The starting design was a nanobody set against a bacterial ribonuclease, VapC.

Target sequence: MMKLTLDSSVIIAALRKQEPMHHQCRLLLQQVKEGKYMALESAIVLVEVTAAIRRRTGSRRLARQVRENLLQLDFLFFLELTESRMNSAARIGERVSLKGMDAIIAQVAEEEDSVLVTLDREFAEKVAEIVSVEEVEKLLAEG

Starting nanobody: QVQLVESGGGLVQPGRSLRLSCAASGYDLGGKLTAWYRQAPGKQRELVASILSEARTAYADSVKGRFTISRDNGKNTVYLQMNSLKPEDTAVYYCNVRANKYWGQGTQVTVSS

Predicted starting complex, target first:
Amino acid sequence: MMKLTLDSSVIIAALRKQEPMHHQCRLLLQQVKEGKYMALESAIVLVEVTAAIRRRTGSRRLARQVRENLLQLDFLFFLELTESRMNSAARIGERVSLKGMDAIIAQVAEEEDSVLVTLDREFAEKVAEIVSVEEVEKLLAEG
Amino acid sequence: QVQLVESGGGLVQPGRSLRLSCAASGYDLGGKLTAWYRQAPGKQRELVASILSEARTAYADSVKGRFTISRDNGKNTVYLQMNSLKPEDTAVYYCNVRANKYWGQGTQVTVSS
């Protein structure tokens, strides 16, 4: 349980007080910053989170601050979305009926053998046979 | 088959330096996350440093400014340069790739006067 892959829902929840899981996701992201976990993300997650913050807040400044802070957060790494990774994600999409973005995120967890963390139960259930999946609250109890 | 071999540990006095090496075979470290962990007697294994690329490294607060992680892709080897060593750095040091799947056997670092 040393490497995680967080989907966008977890990071957005950590950043927005309005989210039901805000406190739990914020604590998990703090544990990543402290080095209890390493988080490996597809680069698409940086795009998704930045765009979500811009849309939900209307603030260009806040969206830029979020993007810059995520890029500088210790033990949070964004992997390039290369042709090889996109092809591997497409093959996951052949095996499991997933949205395209979900397949891209799951590919990182498969490639790195990391634990996928998501607030989306349907996504978690669909990929549980191909990647390790864990809930935010369980990871917090272990730390 | 993936193998990781750590080396470079030893017994040193406080304030001295060591350089650890993690040589990989059967796995290309380039573009992949590699991490150094350490485990002191009676303690849990803890993350020390990690490297994704030359420009993307991270360090535990306890070692920032003293330890430097680097990678030589031509030798498929990751290094941990440990300066200003303290007794609390005494541990077995492990390298790891691909989450919890591939670990080396570890190299002992002992810092004692």
């Amino acid at each position: 349980m040393m490497k995680l892959t967080l989907d966008s829902s977890v990071i957005i929840a950590a950043l927005r007080k309005q989210e039901p899981m805000h406190h739990q996701c914020r604590l998990l992201l703090q544990q990543v910053k402290e080095g209890k976990y390493m988080a490996l993300e597809s680069a698409i997650v940086l795009v998704e989170v930045t765009a979500a913050i811009r849309r939900r807040t209307g603030s260009r400044r806040l969206a830029r601050q979020v993007r810059e802070n995520l890029l500088q957060l210790d033990f949070l790494f964004f992997l390039e979305l290369t042709e090889s990774r996109m092809n591997s994600a497409a093959r996951i999409g052949e095996r499991v009926s997933l949205k395209g973005m979900d397949a891209i995120i799951a590919q990182v967890a498969e490639e790195e053998d990391s634990v996928l963390v998501t607030l989306d139960r349907e996504f978690a259930e669909k990929v549980a046979e191909i990647v390790s999946v864990e809930e935010v609250e369980k990871l917090l109890a272990e730390g | 088959q993936v193998q990781l071999v750590e080396s470079g540990g030893g017994l040193v006095q406080p304030g001295r330096s060591l350089r650890l090496s993690c040589a990989a075979s059967g796995y290309d470290l380039g573009g992949k996350l590699t991490a150094w962990y350490r485990q002191a007697p009676g303690k849990q294994r803890e993350l020390v440093a990690s490297i994704l690329s030359e420009a993307r490294t991270a360090y535990a607060d306890s070692v920032k400014g003293r330890f430097t992680i680097s990678r030589d892709n031509g030798k498929n080897t990751v290094y941990l340069q440990m300066n200003s060593l303290k007794p609390e750095d005494t541990a077995v040091y492990y390298c790891n790739v691909r989450a919890n799947k591939y670990w080396g056997q570890g190299t002992q670092v002992t810092v004692s006067s």

Numbering is sequential along each chain, with no antibody scheme. Every structure and outcome here was computed, and none was measured.

The nanobody laid Leu33 of CDR1, framework Leu47 and its CDR2 across a largely hydrophobic target patch formed by Met38, Leu40, Phe75, Phe77 and Leu79. Framework Lys64 made a salt bridge with target Asp74, while CDR3 reached target Lys3, Glu111 and Asp113.

## Step 1: positions 58, 59 and 99

The mutations were Ala58 to Ile, Tyr59 to Val and Ala99 to Ile. Ala58 had rested on target Asp74 and Phe75, Tyr59 had grazed Phe75, and Ala99 had met Lys3 and Asp113. The predicted binding verdict was strongly unfavorable. No reliable pose emerged, though replacing alanines with branched side chains may have crowded the interface.

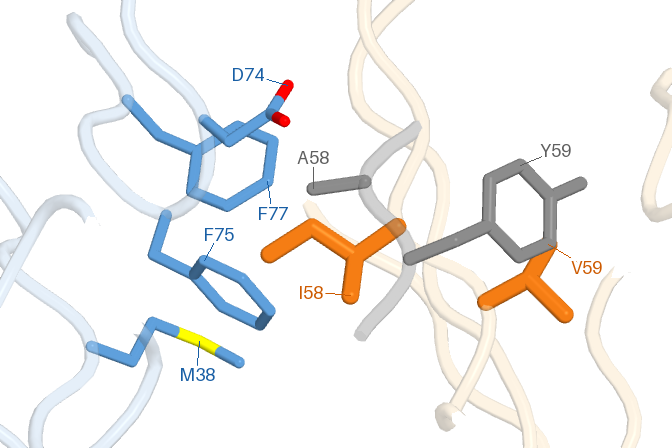
Ala58 to Ile and Tyr59 to Val near target Asp74, Phe75 and Phe77, with old side chains gray, new ones orange and target residues blue. Dashes in these pictures mark polar contacts in a single prediction; a bond that most other predictions lack is treated as absent in the text.

## Step 2: positions 52 and 56

Leu52 went to Tyr and Arg56 to Lys. Both had touched target Phe77, with Leu52 also reaching Leu79 and Arg56 hydrogen-bonding to the Leu76 backbone. Predicted affinity worsened. The nanobody could not be placed with confidence, leaving the cause unclear.

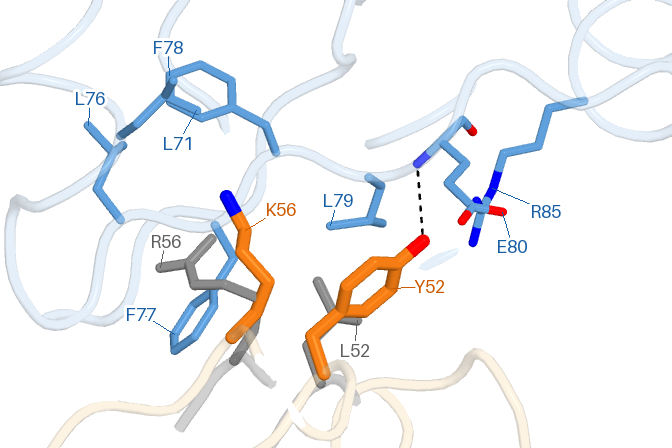
Leu52 to Tyr and Arg56 to Lys near target Leu76, Phe77 and Leu79.

## Step 3: positions 50 and 58

Ser50, which lay against target Phe77, became Ala, and Ala58, against Asp74 and Phe75, became Ser. Compared with the running best, the predicted binding outcome was a large gain, and both mutations were kept. Each residue now touched both phenylalanines, and Ser58 hydrogen-bonded to the Phe75 backbone. The pair plausibly removed a hydroxyl from a greasy spot and added one where it had a partner.

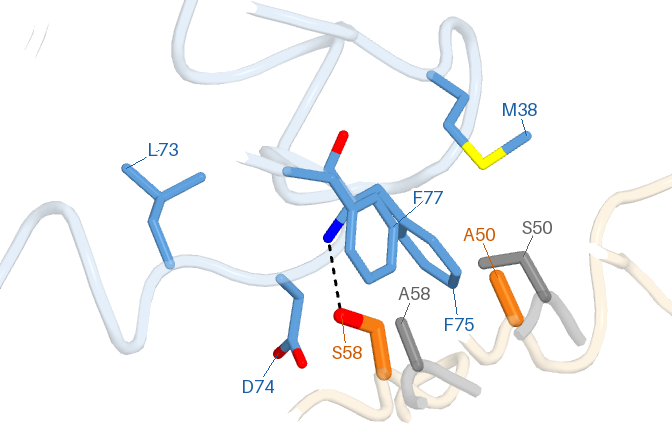
Ala58 to Ser and Ser50 to Ala near target Asp74, Phe75 and Phe77.

## Step 4: positions 56, 98 and 99

This step changed Arg56 to Gln, Arg98 to Pro and Ala99 to Ser. Arg56 by then only brushed target Leu71 and Phe77, and Arg98 only brushed Lys3, Glu111 and Glu112; Ala99 sat against Lys3 and Asp113. Predicted binding increased, and all three were carried forward.

Gln56 lay on target Phe77 and hydrogen-bonded to the Phe78 backbone. Pro98 touched target Met38 and Lys3, bonding to the latter through its own backbone, while Ser99 hardly engaged. Binder Tyr59 gained a backbone hydrogen bond to target Asp74. Trading two loosely engaged arginines for better-seated residues may explain the gain.

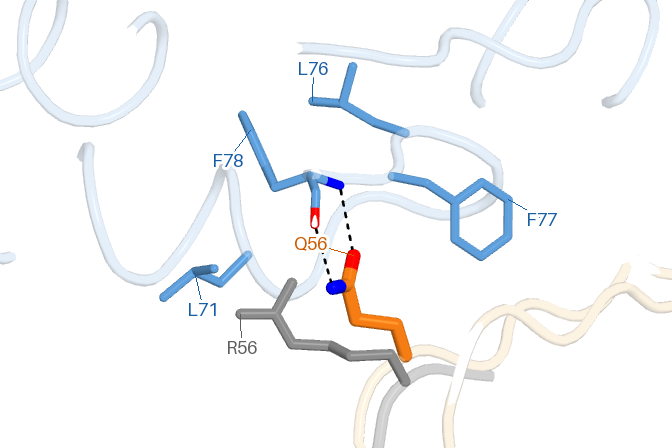
Arg56 to Gln near target Leu76, Phe77 and Phe78.

## Step 5: positions 52, 99 and 100

Leu52 became Arg, Ser99 became Asn and Asn100 became Asp. Leu52 had leaned on target Phe77, Ser99 had skimmed Lys3, and Asn100 had lacked a steady partner. The verdict on predicted binding was heavily unfavorable. Arg52 formed a salt bridge with target Glu112 but approached the like-charged Arg85, and the backbone hydrogen bonds of binder Tyr59 and Pro98 disappeared. Those costs probably outweighed the new ion pair.

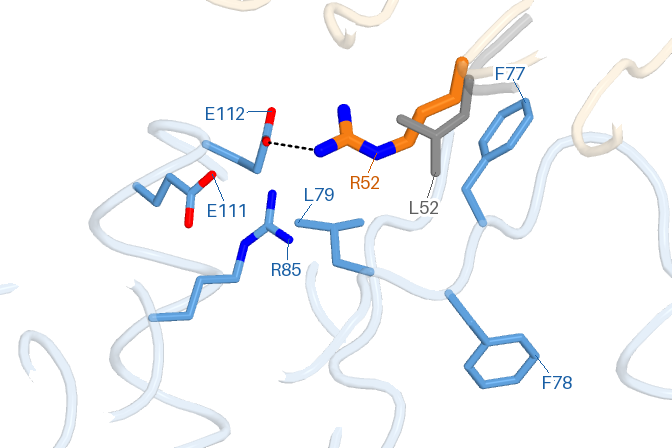
Leu52 to Arg near target Phe77, Arg85 and Glu112.

## Step 6: positions 33, 58 and 59

The mutations were Leu33 to Gly, Ser58 to Gln and Tyr59 to Phe. Leu33 had covered target Met38, Leu40 and Phe77, while Ser58 and Tyr59 had hydrogen-bonded to Phe75 and Asp74, respectively. Predicted affinity fell sharply, and no dependable pose was found. Glycine may have left a hydrophobic cavity, and glutamine may have been too long for its site.

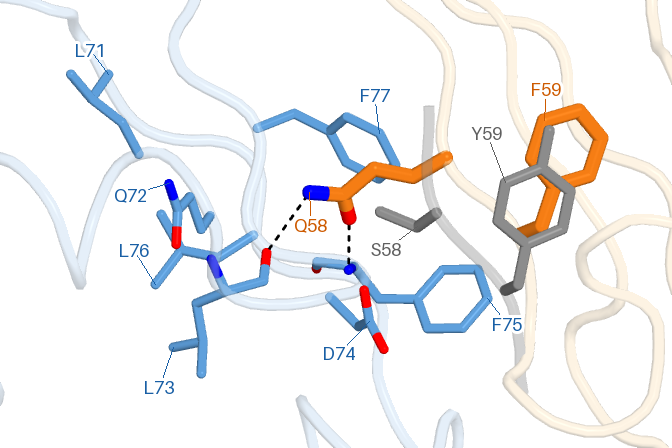
Ser58 to Gln and Tyr59 to Phe near target Asp74, Phe75 and Phe77.

## Step 7: positions 52 and 100

Leu52, on target Phe77, went to Gly, and Asn100, without steady contacts, went to Ser. Against the running best, the predicted outcome was a loss of binding. Gly52 scarcely reached target Phe77, binder Gln56 lost its bond to the Phe78 backbone, and binder Glu54 neared the like-charged target Glu80. The leucine had probably helped to seat CDR2.

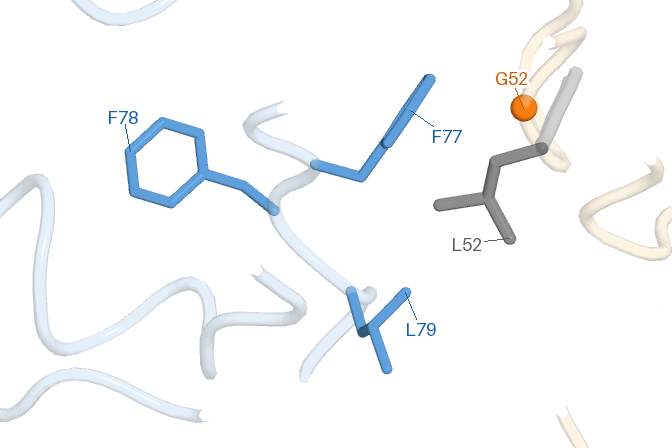
Leu52 to Gly near target Phe77, Phe78 and Leu79.

## Step 8: positions 50 and 58

Ala50 became Ile and Ser58 became Pro. Ala50 had touched target Phe75 and Phe77, and Ser58 had bonded to the Phe75 backbone. Predicted binding decreased greatly. Both replacements still met the aromatic rings, but the hydrogen bond was gone, as proline has no donor. Binder Leu33 and Leu47 also left target Met38, suggesting that added bulk propped the surfaces apart.

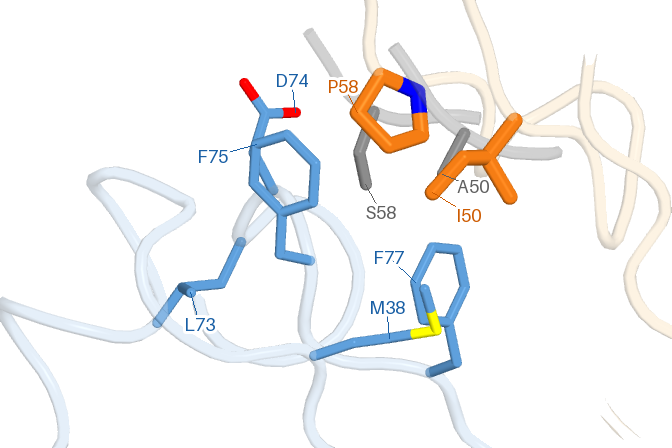
Ser58 to Pro and Ala50 to Ile near target Met38, Phe75 and Phe77.

## Step 9: positions 33 and 57

Leu33 went to Asp and Thr57 to Ile. The leucine had contacted target Met38, Leu40 and Phe77; the threonine had only grazed Asp74. For this pair, the predicted binding verdict was decidedly unfavorable. Asp33 paired with target Lys3 but sat near the negative Glu112, and the pose shifted, loosening CDR2 from Phe77 and Asp74. A carboxylate was likely a poor substitute on this nonpolar patch.

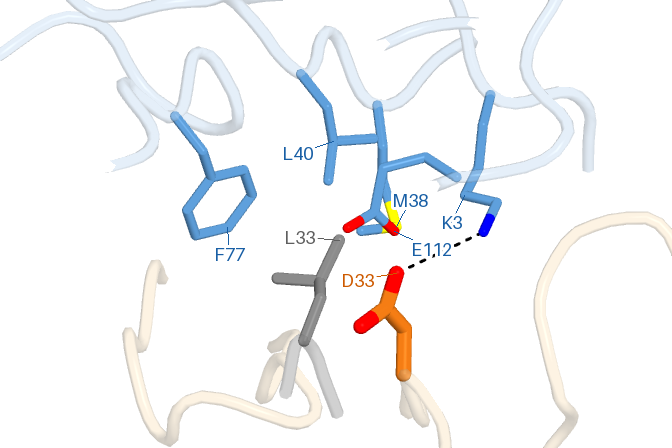
Leu33 to Asp near target Lys3, Met38, Phe77 and Glu112.

## Step 10: positions 58 and 99

Ser58 became Tyr and Ser99 became Lys. The first had sat on target Asp74 and bonded to Phe75, and the second had lightly touched Lys3. Predicted affinity worsened greatly. Without a trustworthy pose, crowding by the ring and repulsion between the lysines remained only possibilities.

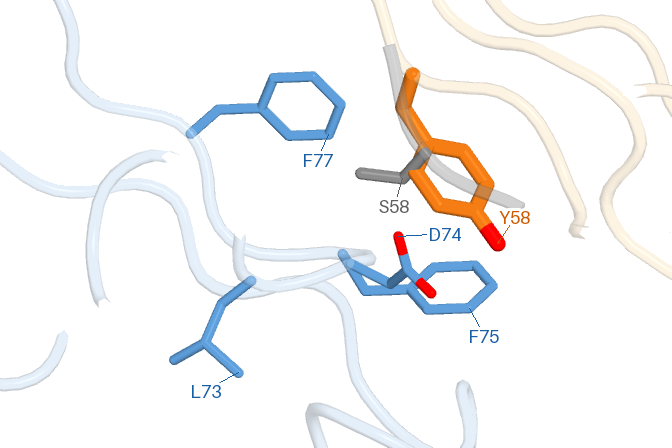
Ser58 to Tyr near target Asp74, Phe75 and Phe77.

## Step 11: positions 33 and 98

Leu33, on target Met38, Leu40 and Phe77, became Met, and Pro98, on Lys3 and Met38, became Asp. Relative to the running best, predicted binding showed a loss. Met33 kept its partners except target Leu40. Asp98 gave up the proline's packing and hydrogen bond and approached target Glu112, so repulsion may have contributed.

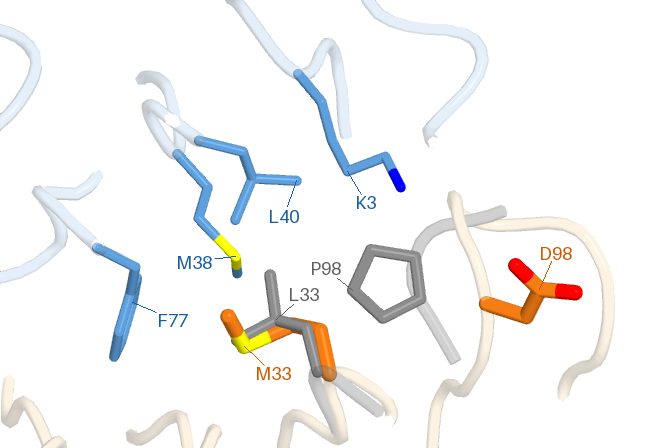
Leu33 to Met and Pro98 to Asp near target Lys3, Met38, Leu40 and Phe77.

## Step 12: positions 34 and 101

Thr34 went to Val and Lys101 to Asn; neither had held a steady target contact. Predicted binding increased, and this design became the running best. The new residues also stayed clear of the target, but binder Ser99 gained a hydrogen bond to target Glu112 while Pro98 eased off Lys3. The effect was presumably indirect, perhaps through the set of CDR3.

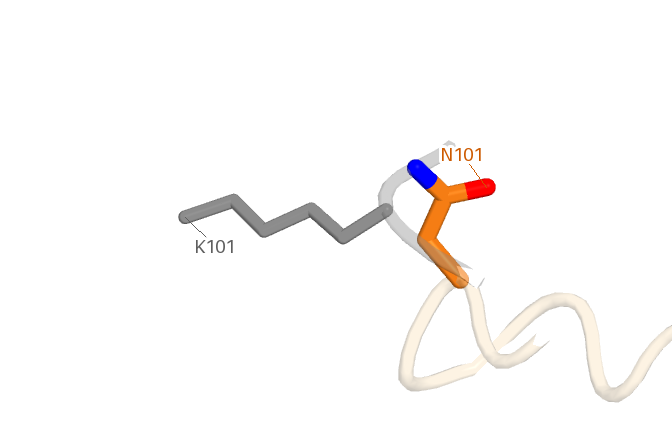
Lys101 to Asn, with no target residue near enough to be drawn.

## Step 13: positions 52, 59 and 99

The mutations were Leu52 to Val, Tyr59 to Gln and Ser99 to His. Leu52 had spanned target Phe77 and Leu79, while Tyr59 and Ser99 had bonded to Asp74 and Glu112, respectively. The predicted verdict on binding was unfavorable. Both hydrogen bonds survived, but the shorter Val52 missed target Leu79, a possible cause. Binder Asp61 also gained a salt bridge with target Lys33 while nearing the like-charged Asp74.

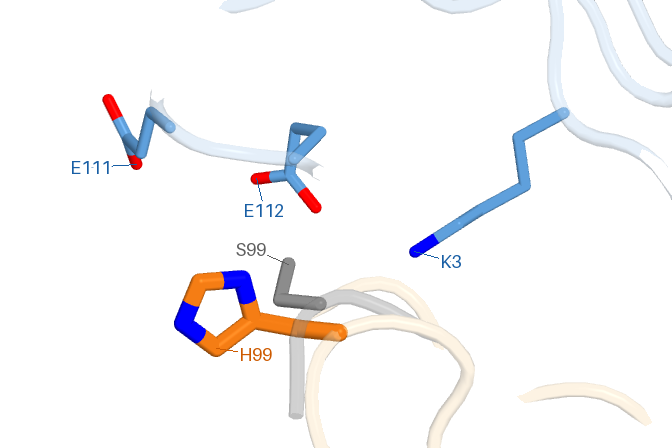
Ser99 to His near target Lys3, Glu111 and Glu112.

## Step 14: positions 50 and 52

Ala50, against target Phe75 and Phe77, became Gly, and Leu52, against Phe77 and Leu79, became Trp. Predicted affinity dropped steeply. Gly50 hardly reached either ring, and although Trp52 kept the leucine's partners, binder Gln56 no longer rested on target Phe77 and Phe78. A gap at one site and excess bulk at the other probably spoiled the fit.

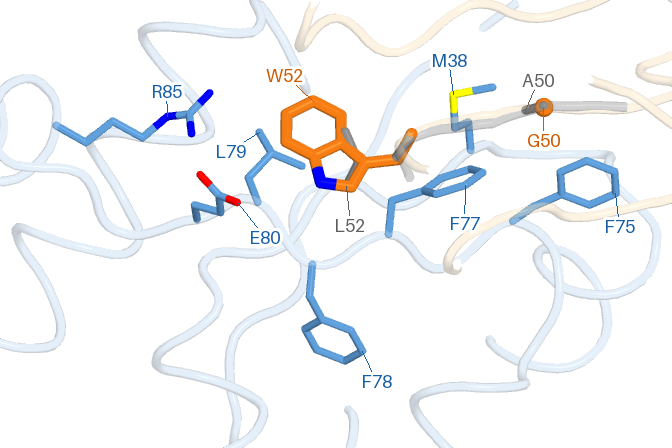
Leu52 to Trp and Ala50 to Gly near target Phe75, Phe77 and Leu79.

## Step 15: positions 57 and 58

Thr57 went to Val and Ser58 to Thr. Thr57 had brushed target Asp74, and Ser58 had touched Asp74, Phe75 and Phe77. Beside the running best, the predicted binding outcome was a large loss. Thr58 preserved the hydrogen bond to the Phe75 backbone, yet binder Ala50 came away from both rings and Tyr37 left target Met1. Even one extra methyl group may have been too much here.

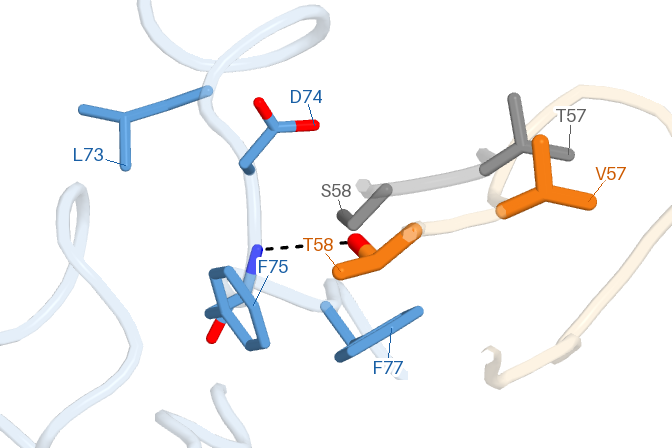
Ser58 to Thr and Thr57 to Val near target Asp74, Phe75 and Phe77.

## What the predictions favored

The best design came from step 12 and included the mutations of steps 3 and 4. Its modelled interface was confident, and its predicted binding was far better than at the start.

Final nanobody: QVQLVESGGGLVQPGRSLRLSCAASGYDLGGKLVAWYRQAPGKQRELVAAILSEAQTSYADSVKGRFTISRDNGKNTVYLQMNSLKPEDTAVYYCNVPSNNYWGQGTQVTVSS

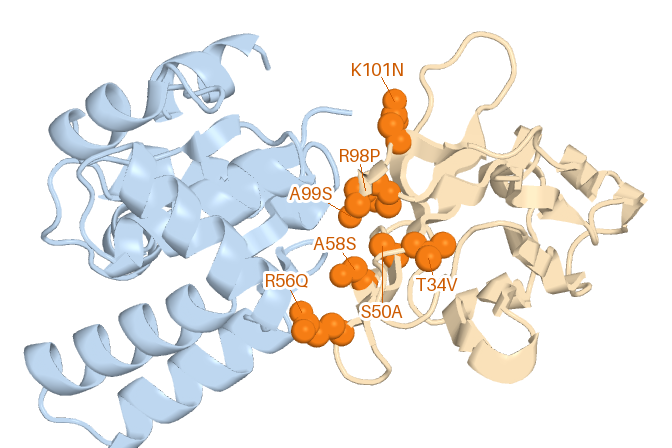
The final complex, with the target pale blue, the binder pale orange and side chains differing from the start as orange spheres.

Because mutations always came in groups, preferences at single positions remain inferences. The predictions favored covering target Met38, Phe75, Phe77 and Leu79 with leucines at binder positions 33, 47 and 52, and with small residues close to the aromatic rings: alanine at 50 and serine at 58. Around this core they favored hydrogen bonds from binder Gln56, Ser58, Tyr59, Pro98 and Ser99 to target Phe78, Phe75, Asp74, Lys3 and Glu112, respectively. The salt bridge from binder Lys64 to target Asp74 also persisted.

They disfavored designs with anything larger than serine at 58, glycine or isoleucine at 50, or any tested replacement for Leu33 or Leu52. Acidic residues near target Glu112 also fared poorly, and new salt bridges did not make up for a disturbed hydrophobic fit.